The target is 5-carboxymethyl-2-hydroxymuconate isomerase, a bacterial enzyme. The site is a helical surface where acidic and basic side chains surround a small hydrophobic patch, and the binder is a nanobody.

Target sequence: MPNVTIYIPMEQMPCDQRLAELSSDCTKLCTRVLAAELDNVHVIFVDVRHGRGHPVFAEVQYRLETFRTPEVMNRFMEALEDAIARCTGLTARIRCFGYGASNIHARS

Starting nanobody: QLQLVESGGGLVQAGGSMRLSCAASRNIKRYDVGWHRQAPGKQRELVAKILYGVTRYADSVKGRFTISRDNTKNTVYLQMNSLKVEDTAVYYCAALGLSSDQTYWGQGTQVTVSS

Structure prediction before any mutation:
């Protein structure tokens, strides 16, 4: 963790260049704002059919850490919203879900 | 091509204060911007950095230095309080874009703290 999953409507999926930029942005936001180790960062994009609400949905799963305060998470979400808007032109709904280490079971 | 110009350095007595400015040639909202310093005979070290309002400081300056950014002026500031002789160095502004691996450096500004 962090795991960043971005659901983008199929017909509005940006070109490979823009996705590469968004992937780079997401990765650097995780390492520089959330202080994540690079090897723990996972970013995926998922083509979807939009049903209701904001056209893009971004879901972030992260490990709770004392330095990942509500203020830091708010700044991270602001930066992620900016990156998605720049690369897709679309408004994103963003939800970050924090987990304590004892509630994370992982296999590499 | 992002250009960074530092200003505000000079001579100051120990215990004094000084503010450095780093003016950027374009918008820096999407840049991780920071200050590094290099004392004579030493390696360049990170002093402070800021990205989307989230700050990080070297342990040696915590509580004494404050980094801030004014995106409307494309400028990053380093407020240095309670200065010590060991803070004497050339201070460099550096910026790394979120979508790029290229780091941009300013020319440096000398800070000299006298006892």
């Amino acid at each position: 963790m962090p795991n960043v999953t971005i659901y983008i409507p199929m017909e509005q999926m940006p070109c490979d260049q823009r996705l590469a930029e968004l992937s780079s942005d997401c990765t650097k936001l995780c390492t520089r704002v959330l202080a994540a180790e690079l090897d723990n960062v996972h970013v995926i994009f998922v083509d979807v059919r939009h049903g209701r609400g904001h056209p893009v949905f971004a879901e972030v799963q992260y490990r709770l850490e004392t330095f990942r305060t509500p203020e830091v998470m708010n700044r991270f979400m602001e930066a992620l919203e900016d990156a998605i808007a720049r690369c897709t032109g679309l408004t994103a709904r963003i939800r970050c879900f924090g987990y304590g280490a004892s509630n994370i079971h992982a296999r590499s | 091509q992002l250009q960074l110009v530092e200003s505000g350095g000079g001579l100051v007595q120990a215990g004094g204060s000084m503010r450095l400015s780093c003016a950027a040639s374009r918008n820096i909202k999407r840049y991780d911007v920071g200050w590094h310093r290099q004392a004579p005979g030493k390696q360049r070290e990170l002093v402070a950095k800021i990205l989307y309002g989230v700050t990080r400081y070297a342990d040696s300056v915590k509580g004494r230095f404050t980094i801030s950014r004014d995106n409307t002026k494309n400028t990053v500031y380093l407020q240095m309080n309670s200065l010590k002789v060991e803070d004497t160095a050339v201070y460099y502004c550096a910026a790394l874009g979120l979508s790029s691996d290229q780091t941009y450096w300013g020319q440096g500004t000398q800070v000299t703290v006298s006892s």

Residues are numbered sequentially along each chain, not by an antibody scheme. All structures here are computed, and each mutation's effect is inferred from the predicted interface rather than measured.

At the start, Lys29, Arg30 and Asp32 of the nanobody's CDR1 form salt bridges with target Asp82, Asp25 and Arg32, respectively. CDR2 lies against target Val33 and the helix carrying Ala79, while CDR3 runs past target Ser24, Asp25 and Lys28. This design is our first reference, and each mutant is built on and compared with the reference of the moment.

The first mutant combines Tyr52Gln and Leu96Trp. Tyr52 rests on target Glu78, Ala79 and Asp82 and hydrogen bonds to the last, while Leu96 leans on target Arg32. Predicted binding is greatly reduced. The model cannot place the nanobody reliably, and either the lost ring or the added bulk could be responsible.

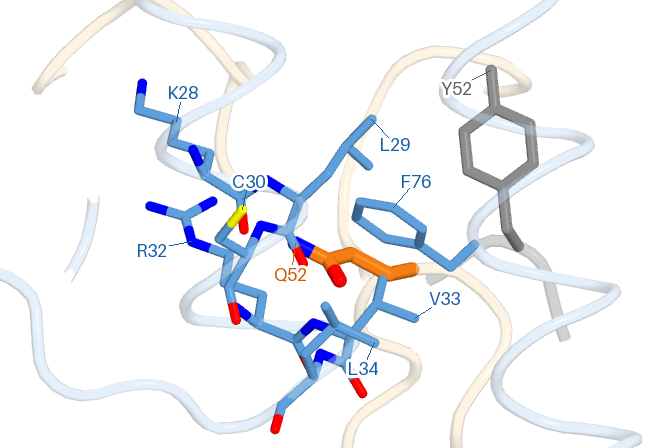
Tyr52Gln is laid onto the reference pose near target Leu29, Arg32 and Val33, with the old side chain gray, the new one orange and target residues blue. Only one of the repeated predictions is pictured each time, with dashes for its possible hydrogen bonds; the description keeps to bonds found in a majority of the models.

Gly97Thr and Leu98Trp alter CDR3. Both original residues make backbone hydrogen bonds to target Lys28, and Leu98 also bonds to target Ser24 and sits against Asp25 and Leu29. The calculation strongly disfavors the pair. No convincing complex emerges, perhaps because two larger side chains cannot fit where the loop hugs the helix.

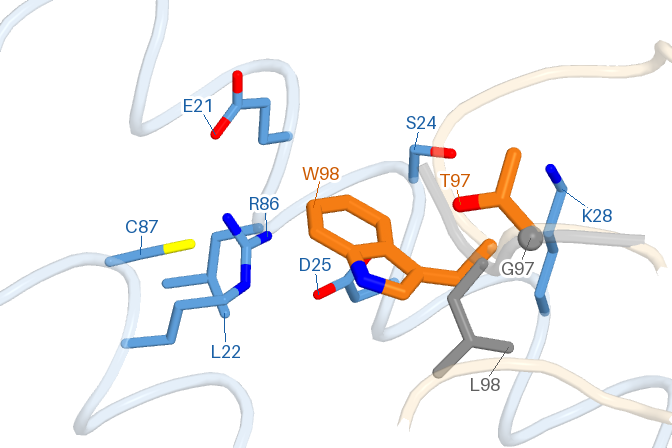
Gly97Thr and Leu98Trp are overlaid on the reference pose by target Ser24, Asp25 and Lys28.

Asp32Gln with Gly97Glu changes the aspartate that pairs with target Arg32 and the glycine bonded to target Lys28. By the model, this mutant is far less likely to bind. Its placement is uncertain, and the loss of a salt bridge cannot be separated from possible crowding in CDR3.

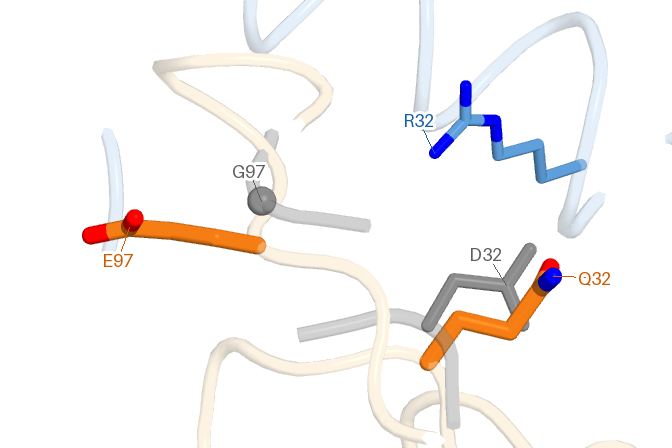
Asp32Gln and Gly97Glu are shown with target Arg32.

Leu96Ile reshapes the CDR3 side chain lying against target Arg32. It is predicted to improve binding and becomes the reference. The isoleucine only grazes target Lys28 and Arg32, nanobody Lys49 approaches the like-charged arginine, and Tyr52 loses its packing against target Asp82. These contacts do not explain the gain.

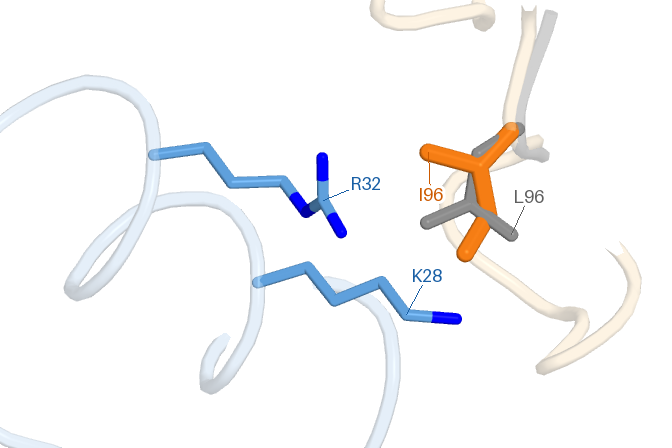
Leu96Ile appears beside target Lys28 and Arg32.

Gly97Ala adds a methyl group to a residue whose backbone bonds to target Lys28. The result is a much poorer predicted binder. Ala97 now just brushes that lysine, and its neighbor Leu98 loses the bond to target Ser24 and the packing against Asp25. In this background, the methyl seems to shift the loop off the helix.

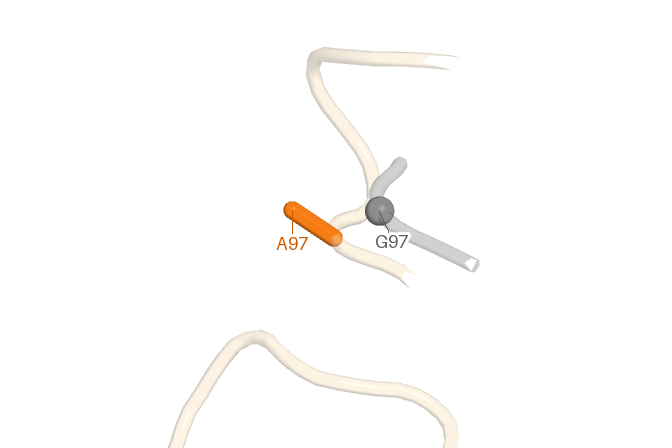
Gly97Ala is shown with no target residue close enough to draw.

Next come Ile96Glu and Ser100Thr. Ile96 has only glancing contact with target Lys28 and Arg32, and Ser100 bonds to that lysine through its backbone. Predicted binding is greatly improved, and both mutations enter the reference. Glu96 forms salt bridges with both basic residues, while Thr100 keeps the backbone bond. Nanobody Lys29 also gains a salt bridge to target Glu78, and Tyr52 settles back against target Asp82. Charge complementarity at position 96 is a plausible reason, though neither mutation is tested alone.

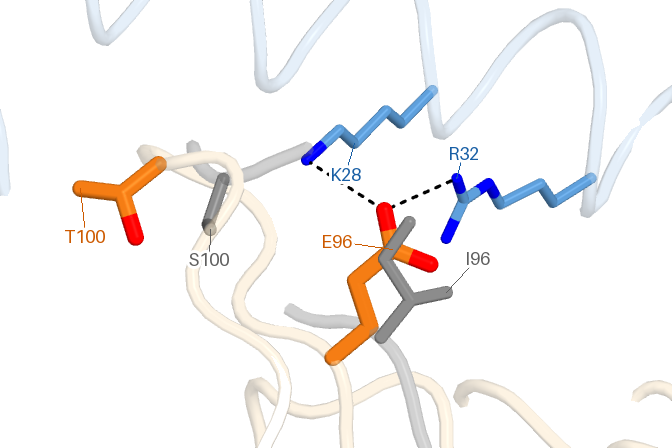
Ile96Glu and Ser100Thr are drawn with target Lys28 and Arg32.

Glu96Asp with Gly97Ala shortens the acid bridging target Lys28 and Arg32 and again replaces the glycine bonded to that lysine. The calculation favors this mutant, making it the reference. Asp96 gives up the lysine but both pairs with and lies against the arginine. Ala97 keeps its backbone bond, and Leu98 gains a main-chain hydrogen bond with the backbone of target Asp25. Alanine was costly beside Ile96 and Ser100, so its effect apparently depends on the rest of the loop.

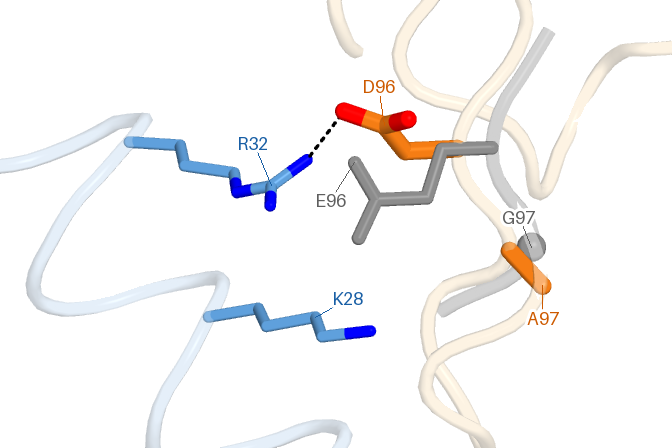
Glu96Asp and Gly97Ala are seen near target Lys28 and Arg32.

Arg56Glu reverses the charge of a CDR2 residue that lies along target Arg32 and hydrogen bonds to its backbone. Predicted binding is reduced. Glu56 still touches the arginine but forms no salt bridge, and although nanobody Lys49 picks up a hydrogen bond there, Leu51 and Val54 come away from target Val33. That lost hydrophobic contact may outweigh any benefit of the opposite charge.

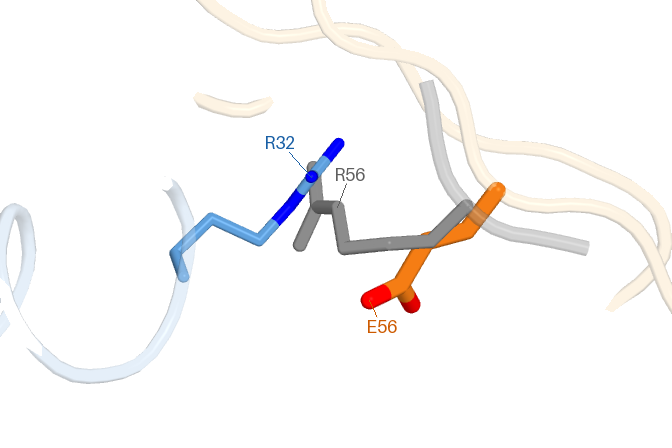
Arg56Glu is shown next to target Arg32.

Leu51Val and Leu98Thr shorten two leucines, the first resting on target Val33 and the second on target Asp25 and Lys28. Together they are predicted to impair binding severely. The model finds no dependable arrangement, possibly because the shorter, beta-branched side chains no longer fill the interface.

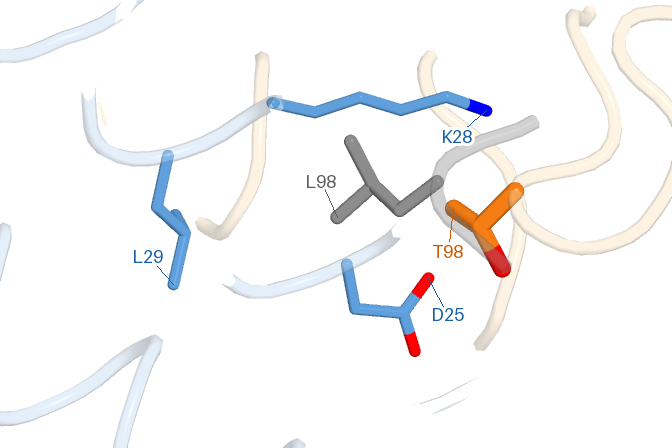
Leu98Thr appears with target Asp25, Lys28 and Leu29.

Tyr52Arg with Leu98Val replaces the ring covering target Glu78, Ala79 and Asp82, along with that same CDR3 leucine. This is a far poorer predicted binder. There is no trustworthy geometry to read, though weaker packing in both loops is a reasonable guess.

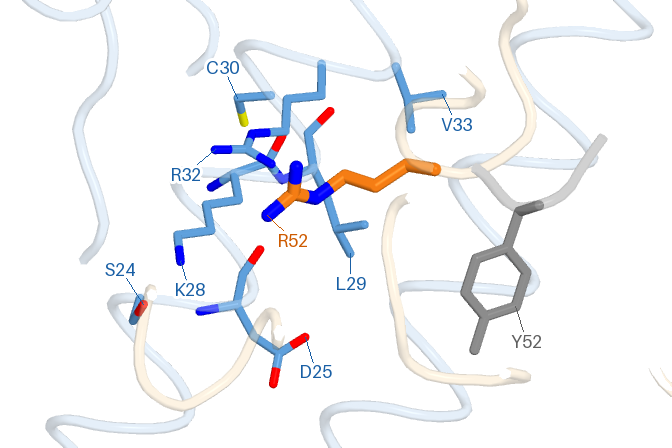
Tyr52Arg is superimposed on the reference pose, with target Lys28, Leu29, Arg32 and Val33.

Tyr52Leu changes only the tyrosine, which spans those three target residues and hydrogen bonds to Asp82. The calculation strongly disfavors it. Leucine reaches target Val33 and Ala79 but neither acid, and nanobody Val54 loses contact with target Arg75. Hydrophobicity alone appears insufficient here, which suggests that the ring's reach and its hydroxyl matter.

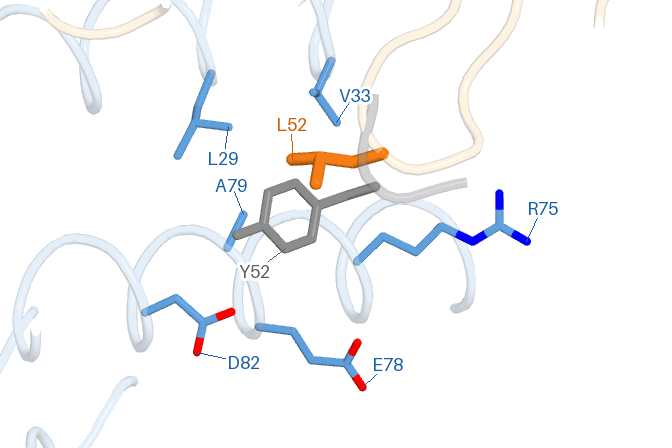
Tyr52Leu is shown among target Val33, Arg75, Glu78, Ala79 and Asp82.

Leu51Phe and Tyr52Arg change adjacent CDR2 residues, one touching target Val33 and the other the surface around target Ala79. The model rates this mutant much less likely to bind and leaves its position unresolved. Arginine could in principle pair with the nearby target acids, but neither mutant carrying it offers evidence of that.

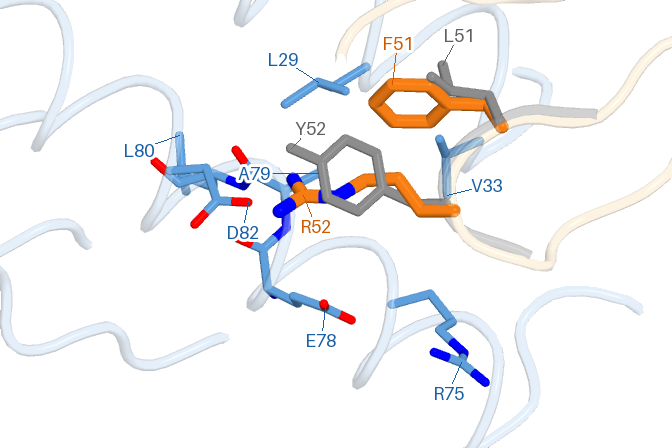
Leu51Phe and Tyr52Arg are laid onto the reference pose near target Val33, Glu78, Ala79 and Asp82.

Asp32Glu and Arg56Asn alter two partners of target Arg32, one making a salt bridge and the other bonding to its backbone. Predicted binding is sharply reduced. Glu32 keeps the salt bridge without the packing, Asn56 scarcely reaches the arginine, and nanobody Asp96 also stops packing against it. A close fit around this residue probably matters in addition to charge.

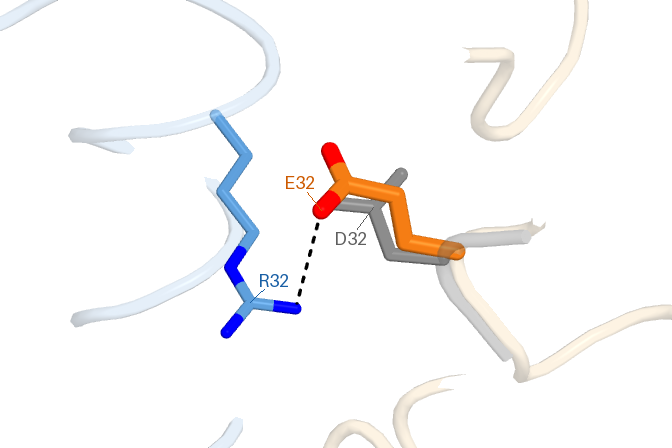
Asp32Glu is drawn beside target Arg32.

Asp32Lys puts a positive charge in place of the aspartate paired with target Arg32. It is predicted to impair binding heavily. No reliable complex is modelled, as one might expect when an attraction becomes a repulsion.

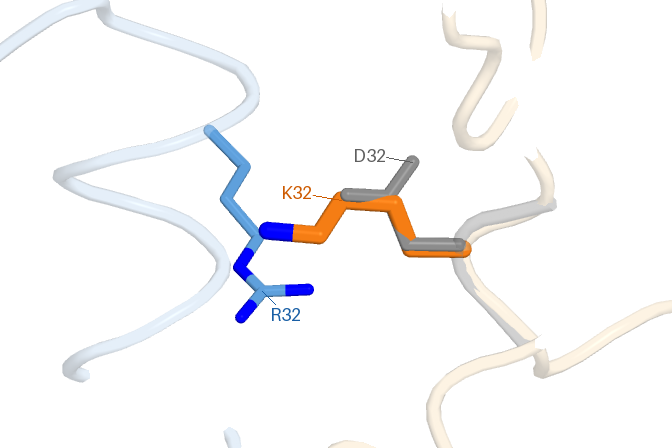
Asp32Lys is overlaid on the reference pose at target Arg32.

Arg30Lys comes with Ser99Asp. Arg30 pairs with target Asp25 and lies near Arg86, while Ser99 hydrogen bonds to both and touches target Glu21. The mutant is a much poorer predicted binder, with no well-defined placement. The new aspartate may be repelled by the two target acids, and lysine may not reproduce the arginine's pairing.

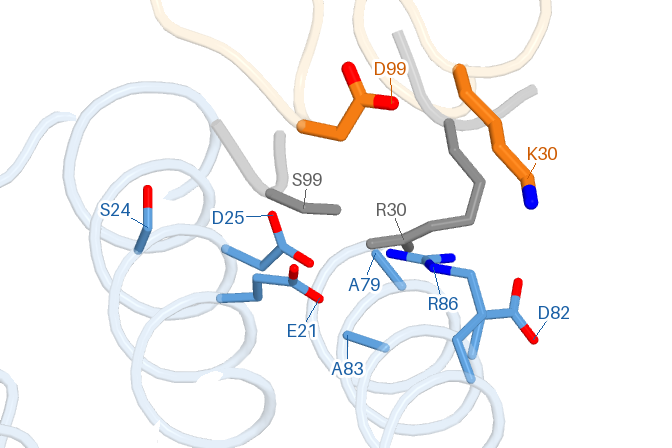
Arg30Lys and Ser99Asp appear with target Glu21, Asp25, Asp82 and Arg86.

Tyr52Pro removes the aromatic side chain lying across target Glu78, Ala79 and Asp82. Predicted binding is greatly reduced, and the model settles on no clear orientation. Like leucine, proline lacks the tyrosine's reach and hydroxyl, and it may also distort CDR2.

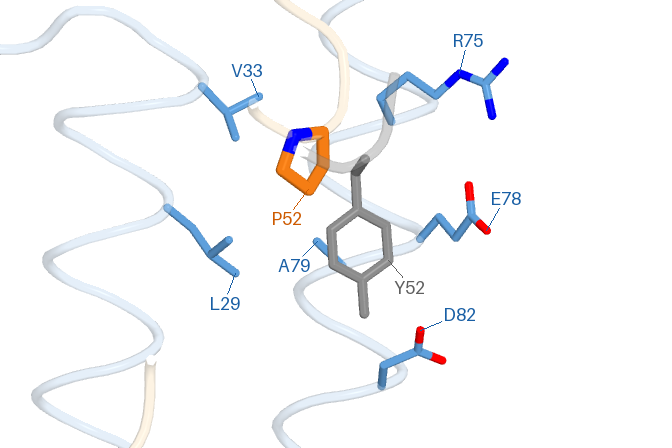
Tyr52Pro is superimposed on the reference pose near target Glu78, Ala79 and Asp82.

The best design in the series is the mutant that introduced Glu96Asp and Gly97Ala. It differs from the start by Leu96Asp, Gly97Ala and Ser100Thr, and it is a far better predicted binder, with a confidently modelled interface.

Final nanobody: QLQLVESGGGLVQAGGSMRLSCAASRNIKRYDVGWHRQAPGKQRELVAKILYGVTRYADSVKGRFTISRDNTKNTVYLQMNSLKVEDTAVYYCAADALSTDQTYWGQGTQVTVSS

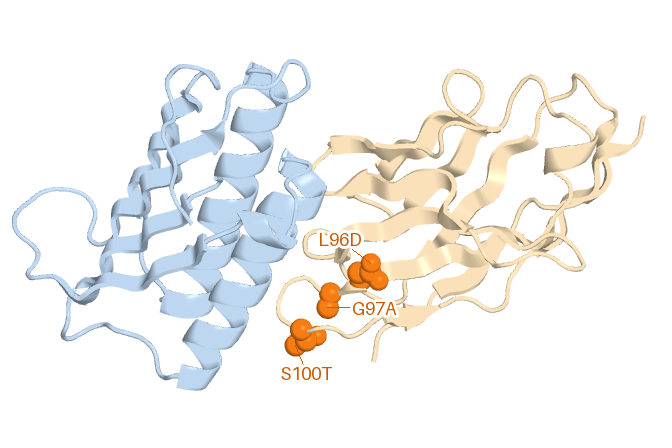
The final complex is shown with the target pale blue, the nanobody pale orange and the side chains that differ from the start as orange spheres.

Against this target, the predictions favor a binder that closely surrounds target Arg32, with aspartate at nanobody position 32, arginine at 56 and an acid at 96. They favor tyrosine at 52 to cover target Glu78, Ala79 and Asp82, flanked by Leu51 and Val54 on target Val33. The best design also keeps Lys29 and Arg30 opposite target Asp82 and Asp25, and holds the CDR3 backbone against target Ser24, Asp25 and Lys28. That loop carries a small residue at 97, leucine at 98, serine at 99 and threonine at 100, although the last three positions were changed only in double mutants.

The calculation disfavors a positive charge at nanobody position 32, glutamate at 56 and every tested replacement of Tyr52, as well as the pairs that replace Leu98 or put anything larger than alanine at 97. Even alanine there appears only in a favored design when Asp96 and Thr100 accompany it, so CDR3 mutations are best judged together.